# Side-chain changes in a minibinder against a PTS EIIA domain

The starting design was a 63-residue minibinder that laid two helices, joined by a loop, against a bacterial PTS EIIA type-2 domain-containing protein. All structures and changes in binding described here were predicted, not measured.

Target sequence: MEKWDRILHASNVLMDLKAQRNFDAIRELASVLTDDGIVPDQKRFLADLIQREQQASTGIGKGVAVPHTHEDTIDRQLLAIGISQEGVDFASPDGAPVHIVALLATPRKHQKLHMELLAALSRLLQHEEVRERLINAADSAEVVEIFRQKR

Starting binder: SVDDMSEGERAEEREELRQQIEEAIRELREELAENPDITDEEKAEFARNIAEFHYRVLDEIFN

Computed backbone of the complex, before any changes:
Amino acid sequence: MEKWDRILHASNVLMDLKAQRNFDAIRELASVLTDDGIVPDQKRFLADLIQREQQASTGIGKGVAVPHTHEDTIDRQLLAIGISQEGVDFASPDGAPVHIVALLATPRKHQKLHMELLAALSRLLQHEEVRERLINAADSAEVVEIFRQKR
Amino acid sequence: SVDDMSEGERAEEREELRQQIEEAIRELREELAENPDITDEEKAEFARNIAEFHYRVLDEIFN
């Protein structure tokens, strides 16, 4: 029930992604996770995310993208949320610009949690009302609260 | 980790995760069916995109 409490805090939300391209958005958003020292090898972390995005877009449609990587040097799952007012080109399958970026990093030993969080994100973000609330949120705390209200 | 598993262990882990994906997709389809704001075609397309994404992630784990 409280899964978002463990992994999503206001400090992991970036309210105004400025990037217009997927790779730049990933760089911009990943800095939120690396600034806390939780990620011991920041250059490798970013390189792994970019390499994964290069293989295939992580846009899932409806203005959402989930850039992700498996990272051996972290000991817990990390999530960062980025909101873009102007939209980011992730080459999404429906051709829509992305306004909500959910960046996910998972230790390789926790593959089950990786799939569980992807499923939870998909269920939450399928609702247009939720996506609109996130895009129009006033600050990071409101974004976190929207996730918590929907479980 | 997956990198340390025997071939048989990898096959078992992959099957367990595949079953999780199918359960998650089933639940997504049920939730989409309750959403009045989108058409049946849009529901099917979104569910297909999500399923393809999850199966791509599964391949990433075991490749």
């Amino acid at each position: 029930m409280e899964k978002w409490d463990r992994i999503l805090h206001a400090s992991n939300v970036l309210m105004d992604l400025k990037a217009q391209r997927n790779f730049d958005a990933i760089r911009e958003l990943a800095s939120v996770l690396t600034d806390d020292g939780i990620v011991p090898d920041q250059k490798r972390f970013l390189a792994d995310l970019i390499q994964r995005e290069q293989q295939a877009s992580t846009g899932i449609g409806k203005g959402v993208a989930v850039p992700h990587t498996h990272e051996d040097t972290i000991d817990r799952q990390l999530l960062a949320i980025g909101i873009s007012q102007e939209g980011v080109d992730f080459a999404s399958p429906d051709g829509a610009p992305v306004h909500i970026v959910a960046l996910l990093a998972t230790p390789r030993k926790h593959q089950k949690l990786h799939m569980e969080l992807l499923a939870a994100l998909s269920r939450l973000l399928q609702h247009e009302e939720v996506r609109e609330r996130l895009i129009n949120a006033a600050d990071s705390a409101e974004v976190v609260e929207i996730f918590r209200q929907k479980r | 980790s997956v990198d340390d598993m025997s071939e048989g262990e990898r096959a078992e882990e992959r099957e367990e995760l595949r079953q999780q994906i199918e359960e998650a997709i089933r639940e997504l389809r049920e939730e989409l069916a309750e959403n009045p704001d989108i058409t049946d075609e849009e529901k099917a397309e979104f569910a297909r995109n999500i399923a393809e994404f999850h199966y791509r992630v599964l391949d990433e784990i075991f490749n």

The binder's first helix ran along the target's helical stretch from Gln111 to Gln126, with binder Glu27 and Glu31 forming salt bridges to target Arg123. On the second helix, Phe46, Ile50, Phe53 and Val57 covered a largely nonpolar surface that included target Ile60, Met115 and Leu118, while binder Glu60 met target Arg52 and His68. Each variant was made from, and compared with, the best design so far, called the incumbent.

## 1. Glu27Trp/Asn49Phe/Glu60Asp

The calculation disfavored Glu27Trp/Asn49Phe/Glu60Asp. In the incumbent, Glu27 paired with target Arg123, Asn49 rested on target Pro93, and Glu60 engaged target Arg52 and His68. The variant could not be placed reliably on the target, so its contacts were unknown, and no single change could be blamed.

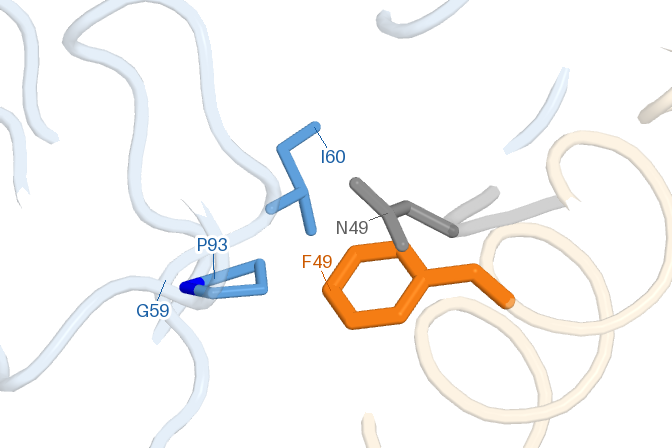
Asn49Phe near target Gly59, Ile60 and Pro93, with the variant laid onto the earlier design's pose, the old side chain gray, the new one orange and target residues blue. Throughout, dashed lines are the polar contacts of just the one model drawn; some don't hold up in repeat predictions, and the text doesn't count them.

## 2. Leu28Glu

Leu28Glu was disfavored. The leucine, on the first helix, had leaned against target Gln126. No dependable pose emerged for the variant, though a plausible cost was bringing a charged group into a packing position.

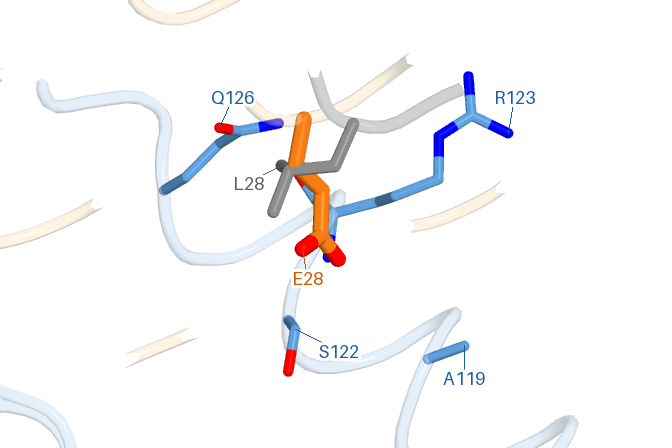
Leu28Glu with target Ala119, Ser122, Arg123 and Gln126.

## 3. Leu32Arg/Phe46Leu/Asn49Leu

Together, Leu32Arg/Phe46Leu/Asn49Leu were disfavored by the calculation. Binder Leu32 and Phe46 had both contacted target Gln126, the phenylalanine also reaching target Lys62, while Asn49 lay on target Pro93. The new pose was too uncertain to explain the result.

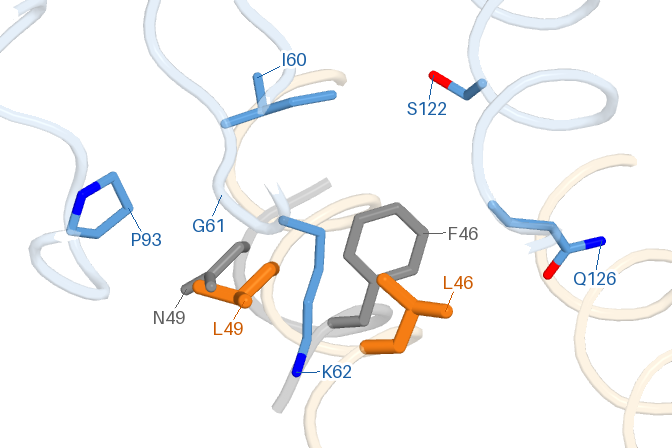
Phe46Leu and Asn49Leu near target Ile60, Lys62, Pro93 and Gln126.

## 4. Leu17Gly

For Leu17Gly, the calculation favored the incumbent. The leucine had sat against target Gln111 and Lys112. Glycine removes the side chain and tends to destabilize helices, and either effect may have mattered, but the variant's placement was unreliable.

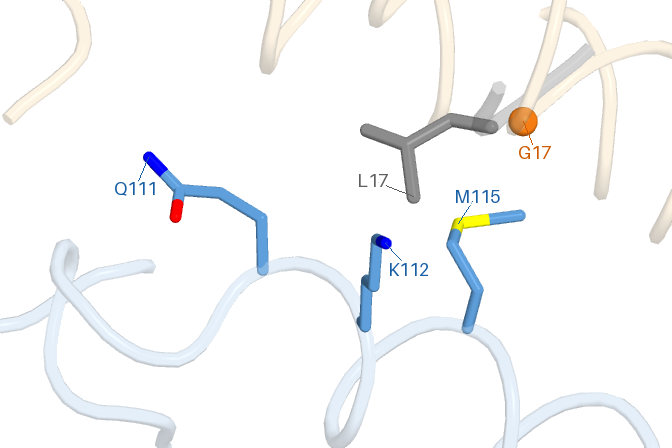
Leu17Gly with target Gln111, Lys112 and Met115.

## 5. Ile38Met

Ile38Met was strongly favored, and this variant became the incumbent. Isoleucine, in the binder's connecting loop, had made no consistent contact, whereas methionine lay against target Lys62 and Gln126. Its longer, unbranched side chain probably supplied the missing reach. Hydrogen bonds also appeared elsewhere, from binder Asn35 to the side chain and backbone of target Gln126, and from binder Gln20 to the backbone of target Lys112.

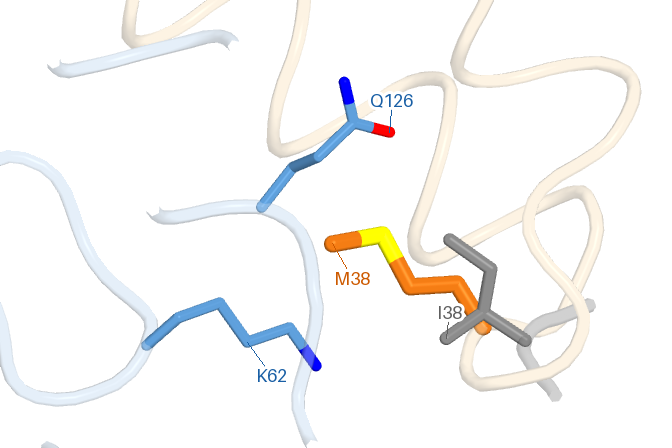
Ile38Met with target Lys62 and Gln126.

## 6. Asp3Leu/Asn35Glu/Asn49Leu

The calculation strongly disfavored Asp3Leu/Asn35Glu/Asn49Leu. Binder position 3 traded a like-charge approach to target Asp72 for contact with target Arg108, and Leu49 stayed on target Pro93. Binder Glu35 hydrogen-bonded to target His127 instead of Gln126. Although binder Leu28 gained contact with target Gln126, Asp37 let go of target Glu128 and Met38 of target Lys62. A disturbed loop was a possible cause, but the changes came together.

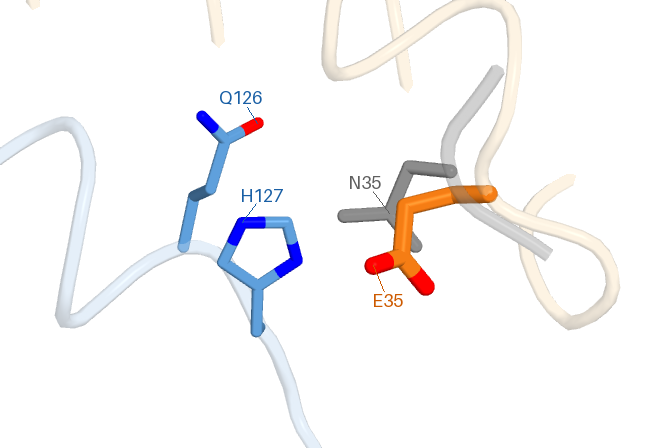
Asn35Glu with target Gln126 and His127.

## 7. Asn49Leu

On its own, Asn49Leu was disfavored. Both side chains touched target Pro93 from the second helix, so the contacts did not explain the difference. The setback was smaller than in the preceding variant, suggesting that one or both of the other changes there had added a cost.

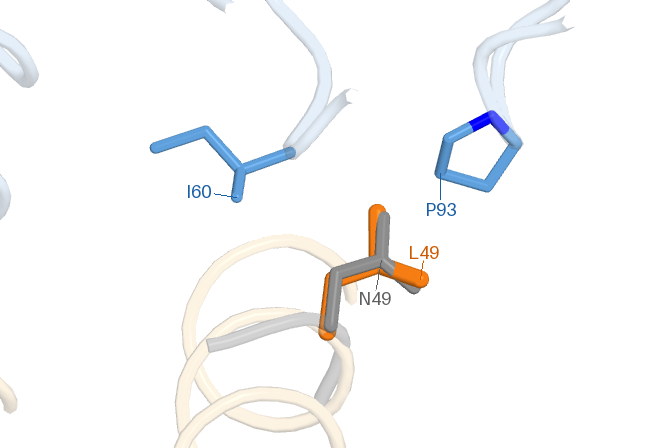
Asn49Leu with target Ile60 and Pro93.

## 8. Asn49Met

Asn49Met came out disfavored. Methionine kept the contact with target Pro93 and extended to target Gly61 and Asp94, so touching more surface was not enough. Taken with the leucine result, this suggested that these target loops suited a small polar neighbor better than a hydrophobic one.

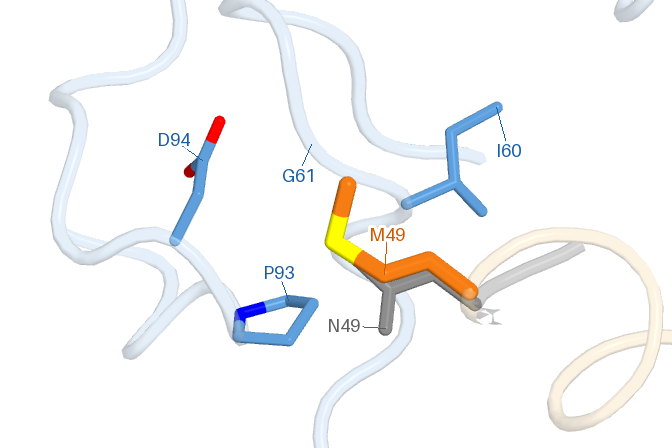
Asn49Met with target Ile60, Gly61, Pro93 and Asp94.

## 9. Glu13Asp/Glu16Arg/Glu60Arg

Glu13Asp/Glu16Arg/Glu60Arg was heavily disfavored. Binder position 13 lost a glancing contact with target Lys112, and position 16 lost its salt bridge to that lysine. Binder Arg60 hydrogen-bonded to target Gln55, but gave up the bond to target His68 and put a positive charge beside target Arg52, formerly a salt-bridge partner. The charge reversals were likely contributors, though neither was tested alone.

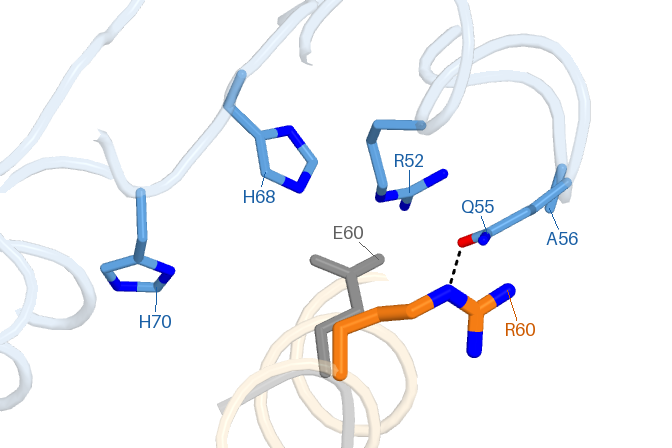
Glu60Arg near target Arg52, Gln55 and His68.

## 10. Asp3Asn/Glu31Ile/Ile61Val

The calculation disfavored Asp3Asn/Glu31Ile/Ile61Val by a wide margin. Previously, binder Asp3 lay near target Asp72, Glu31 engaged target Arg123 and Gln126, and Ile61 rested against target His70 and Gln111. Without a trustworthy model of the new complex, the fate of these contacts remained open.

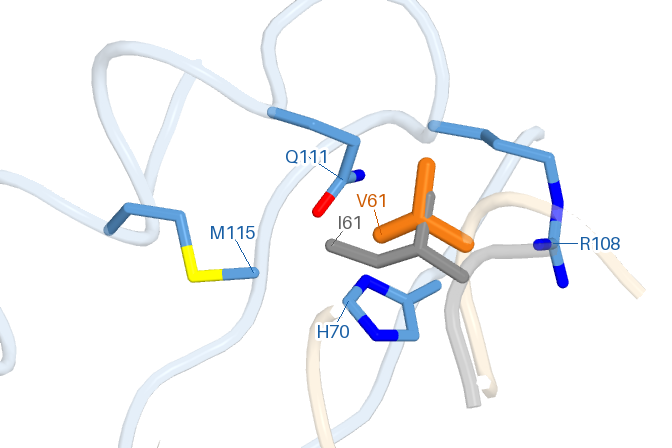
Ile61Val with target His70, Arg108, Gln111 and Met115.

## 11. Leu58Ala

Leu58Ala was disfavored by the calculation. Leucine had no persistent target contact, and alanine only grazed target Met115, so the interface offered little explanation. The larger side chain may have supported the binder's own fold.

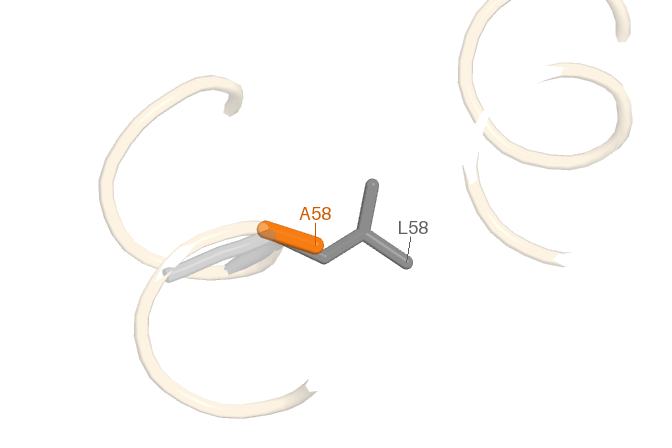
Leu58Ala, with no target residue close enough to be drawn.

## 12. Glu31Trp

With Glu31Trp, the design was strongly disfavored. Tryptophan still lay against target Arg123, but the salt bridge to it and the hydrogen bond to target Gln126 were gone. Binder Glu27 and Leu28 also lost their hold on that arginine. A bulky neutral ring apparently could not replace the carboxylate in this polar network.

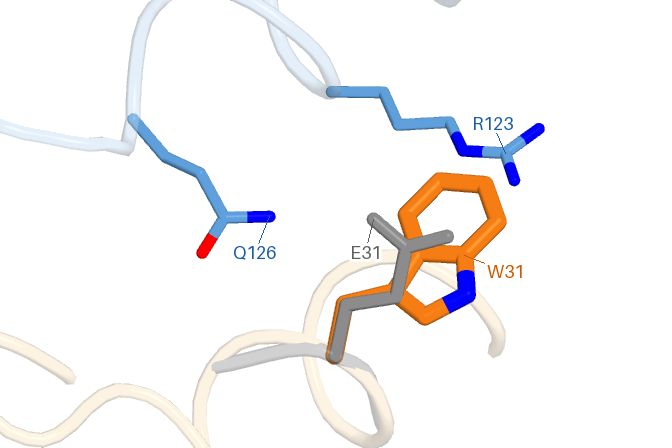
Glu31Trp with target Arg123 and Gln126.

## 13. Gln20Met

Gln20Met was neither favored nor disfavored, and the incumbent stayed. A hydrogen bond to the backbone of target Lys112 gave way to packing against target Lys112 and Glu116, seemingly an even trade.

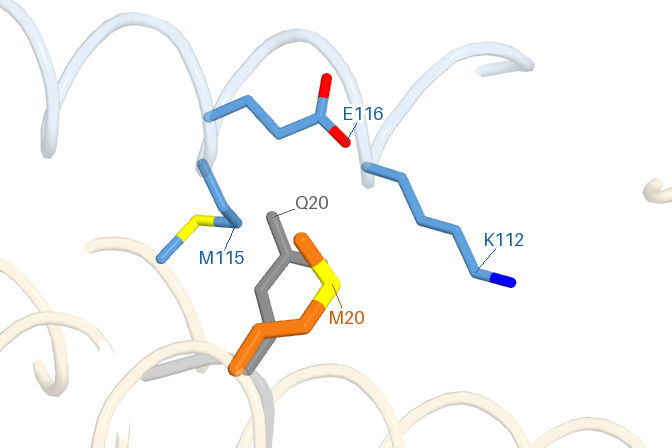
Gln20Met with target Lys112, Met115 and Glu116.

## 14. Glu27Asp

The calculation was about indifferent to Glu27Asp, which was not kept. The shorter acid only brushed target Arg123, where glutamate had formed a salt bridge. That bridge may have contributed little, perhaps because binder Glu31 also paired with the arginine.

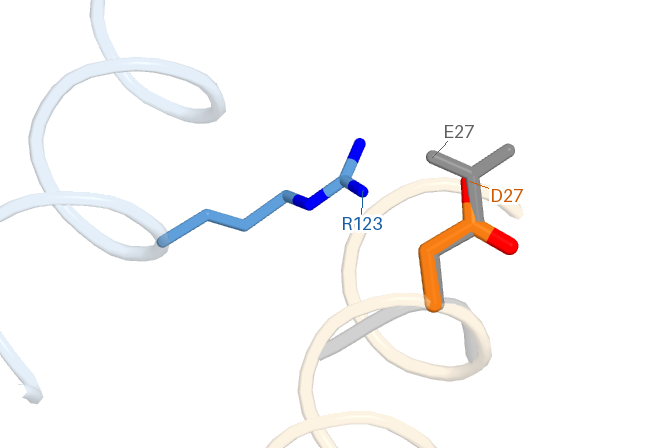
Glu27Asp with target Arg123.

## 15. Asp37Arg

Asp37Arg was disfavored. Despite their like charges, the loop aspartate had contacted target Glu128 and hydrogen-bonded to its backbone. Arginine hardly reached that residue. Binder Asn35 also lost its bonds to target Gln126, and Met38 its contact with target Lys62. The loop's seating appeared to matter more than simple charge matching.

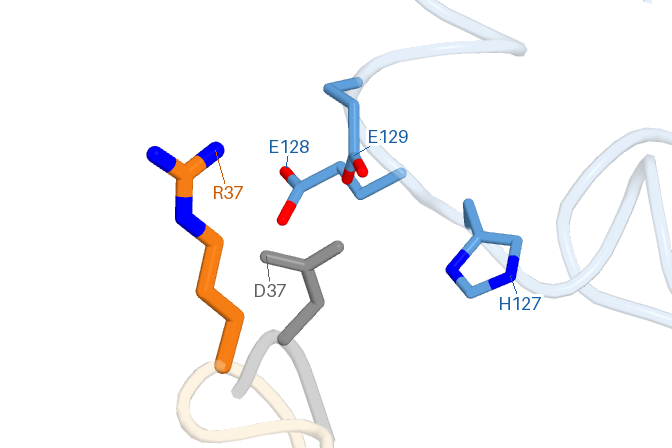
Asp37Arg with target His127, Glu128 and Glu129.

## 16. Phe46Trp

The calculation favored Phe46Trp, which joined Ile38Met in the incumbent. Tryptophan kept phenylalanine's contacts with target Lys62 and Gln126, added target Ile60, Ser122 and Leu125, and hydrogen-bonded to that serine's backbone. The larger ring and its NH donor, which phenylalanine lacks, probably both helped. Elsewhere, binder Asn49 gained a hydrogen bond to the backbone of target Ile60, and binder Glu60 settled against target His68.

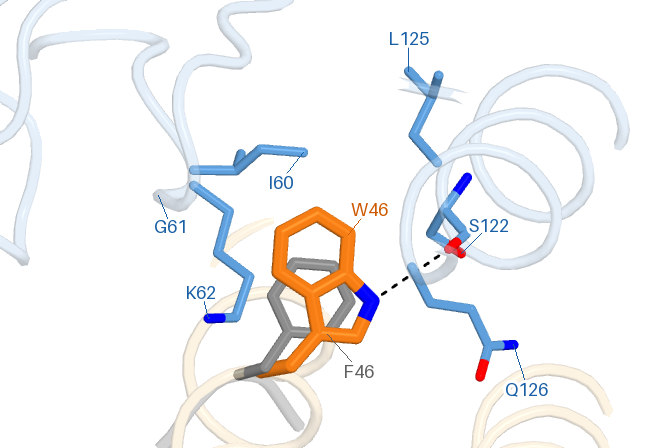
Phe46Trp near target Ile60, Lys62, Ser122, Leu125 and Gln126.

## 17. Glu13Phe/Phe53Asp/Asn63Gln

Glu13Phe/Phe53Asp/Asn63Gln was favored, and all three changes were carried forward. Binder Phe53 had covered target Thr58, Ile60, Val66, His68 and Leu118. Aspartate stayed against the histidine, hydrogen-bonded to it and formed a salt bridge with target Arg52. Binder Phe13 only skimmed target Gln111 and Lys112, and position 63 had no lasting contact before or after.

Other contacts shifted too. Binder Trp46 reached target Val64 and binder His54 bonded to the backbone of target Met115, while Val57 left target Leu118 and Glu60 stopped packing against target Arg52. The new polar contacts made Asp53 a plausible source of the gain, but no variant isolated it.

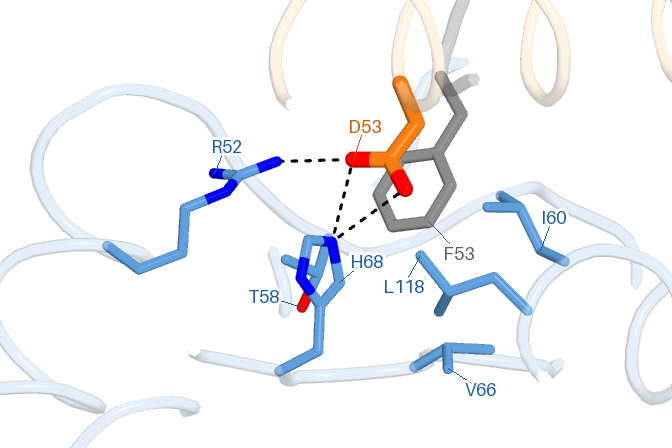
Phe53Asp with target Arg52, Thr58, Ile60, Val66, His68 and Leu118.

## The resulting design

The best design overall carried Glu13Phe/Ile38Met/Phe46Trp/Phe53Asp/Asn63Gln. The calculation strongly favored it over the start and modelled its interface with confidence.

Final binder: SVDDMSEGERAEFREELRQQIEEAIRELREELAENPDMTDEEKAEWARNIAEDHYRVLDEIFQ

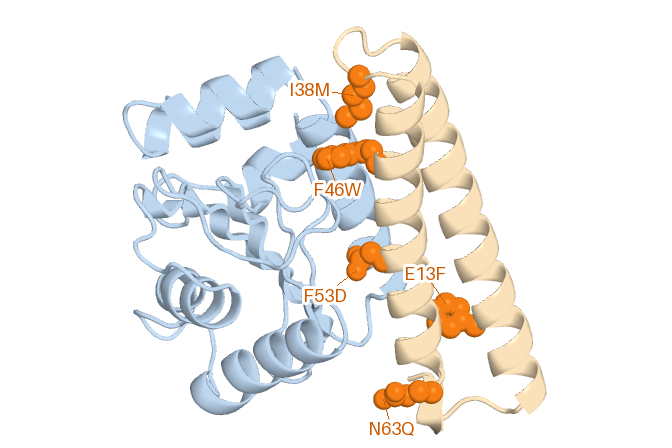
The final complex, with the target pale blue, the binder pale orange and side chains that differ from the start as orange spheres.

## What this target wants from a binder

The predictions favored long or large hydrophobic side chains where the target's Ile60 and Lys62 loop met its Ser122 to Gln126 helical stretch. The clearest evidence was for a flexible methionine at binder position 38 and a tryptophan, able both to pack and to donate a hydrogen bond, at 46. Binder Leu17, Ile21, Ile50, Val57 and Ile61 supplied further nonpolar contact in the final model, though only Leu17 was tested alone.

Around that packing, the predictions favored acids facing the target's positive charges, most clearly Glu31 opposite target Arg123. Binder Glu16 opposite target Lys112 and Asp53 opposite target Arg52 fitted the pattern, but were changed only in combinations. Short hydrogen-bonding side chains were preferred at binder positions 37 and 49, and possibly 35, whereas position 20 tolerated methionine and 27 aspartate.

On these predictions, the things to avoid in the binder were hydrophobic replacements at 31 or 49, an acid at 28, arginine at 37 and probably at 16 or 60, and cutting back Leu17 or Leu58, even though the latter made no regular contact with the target.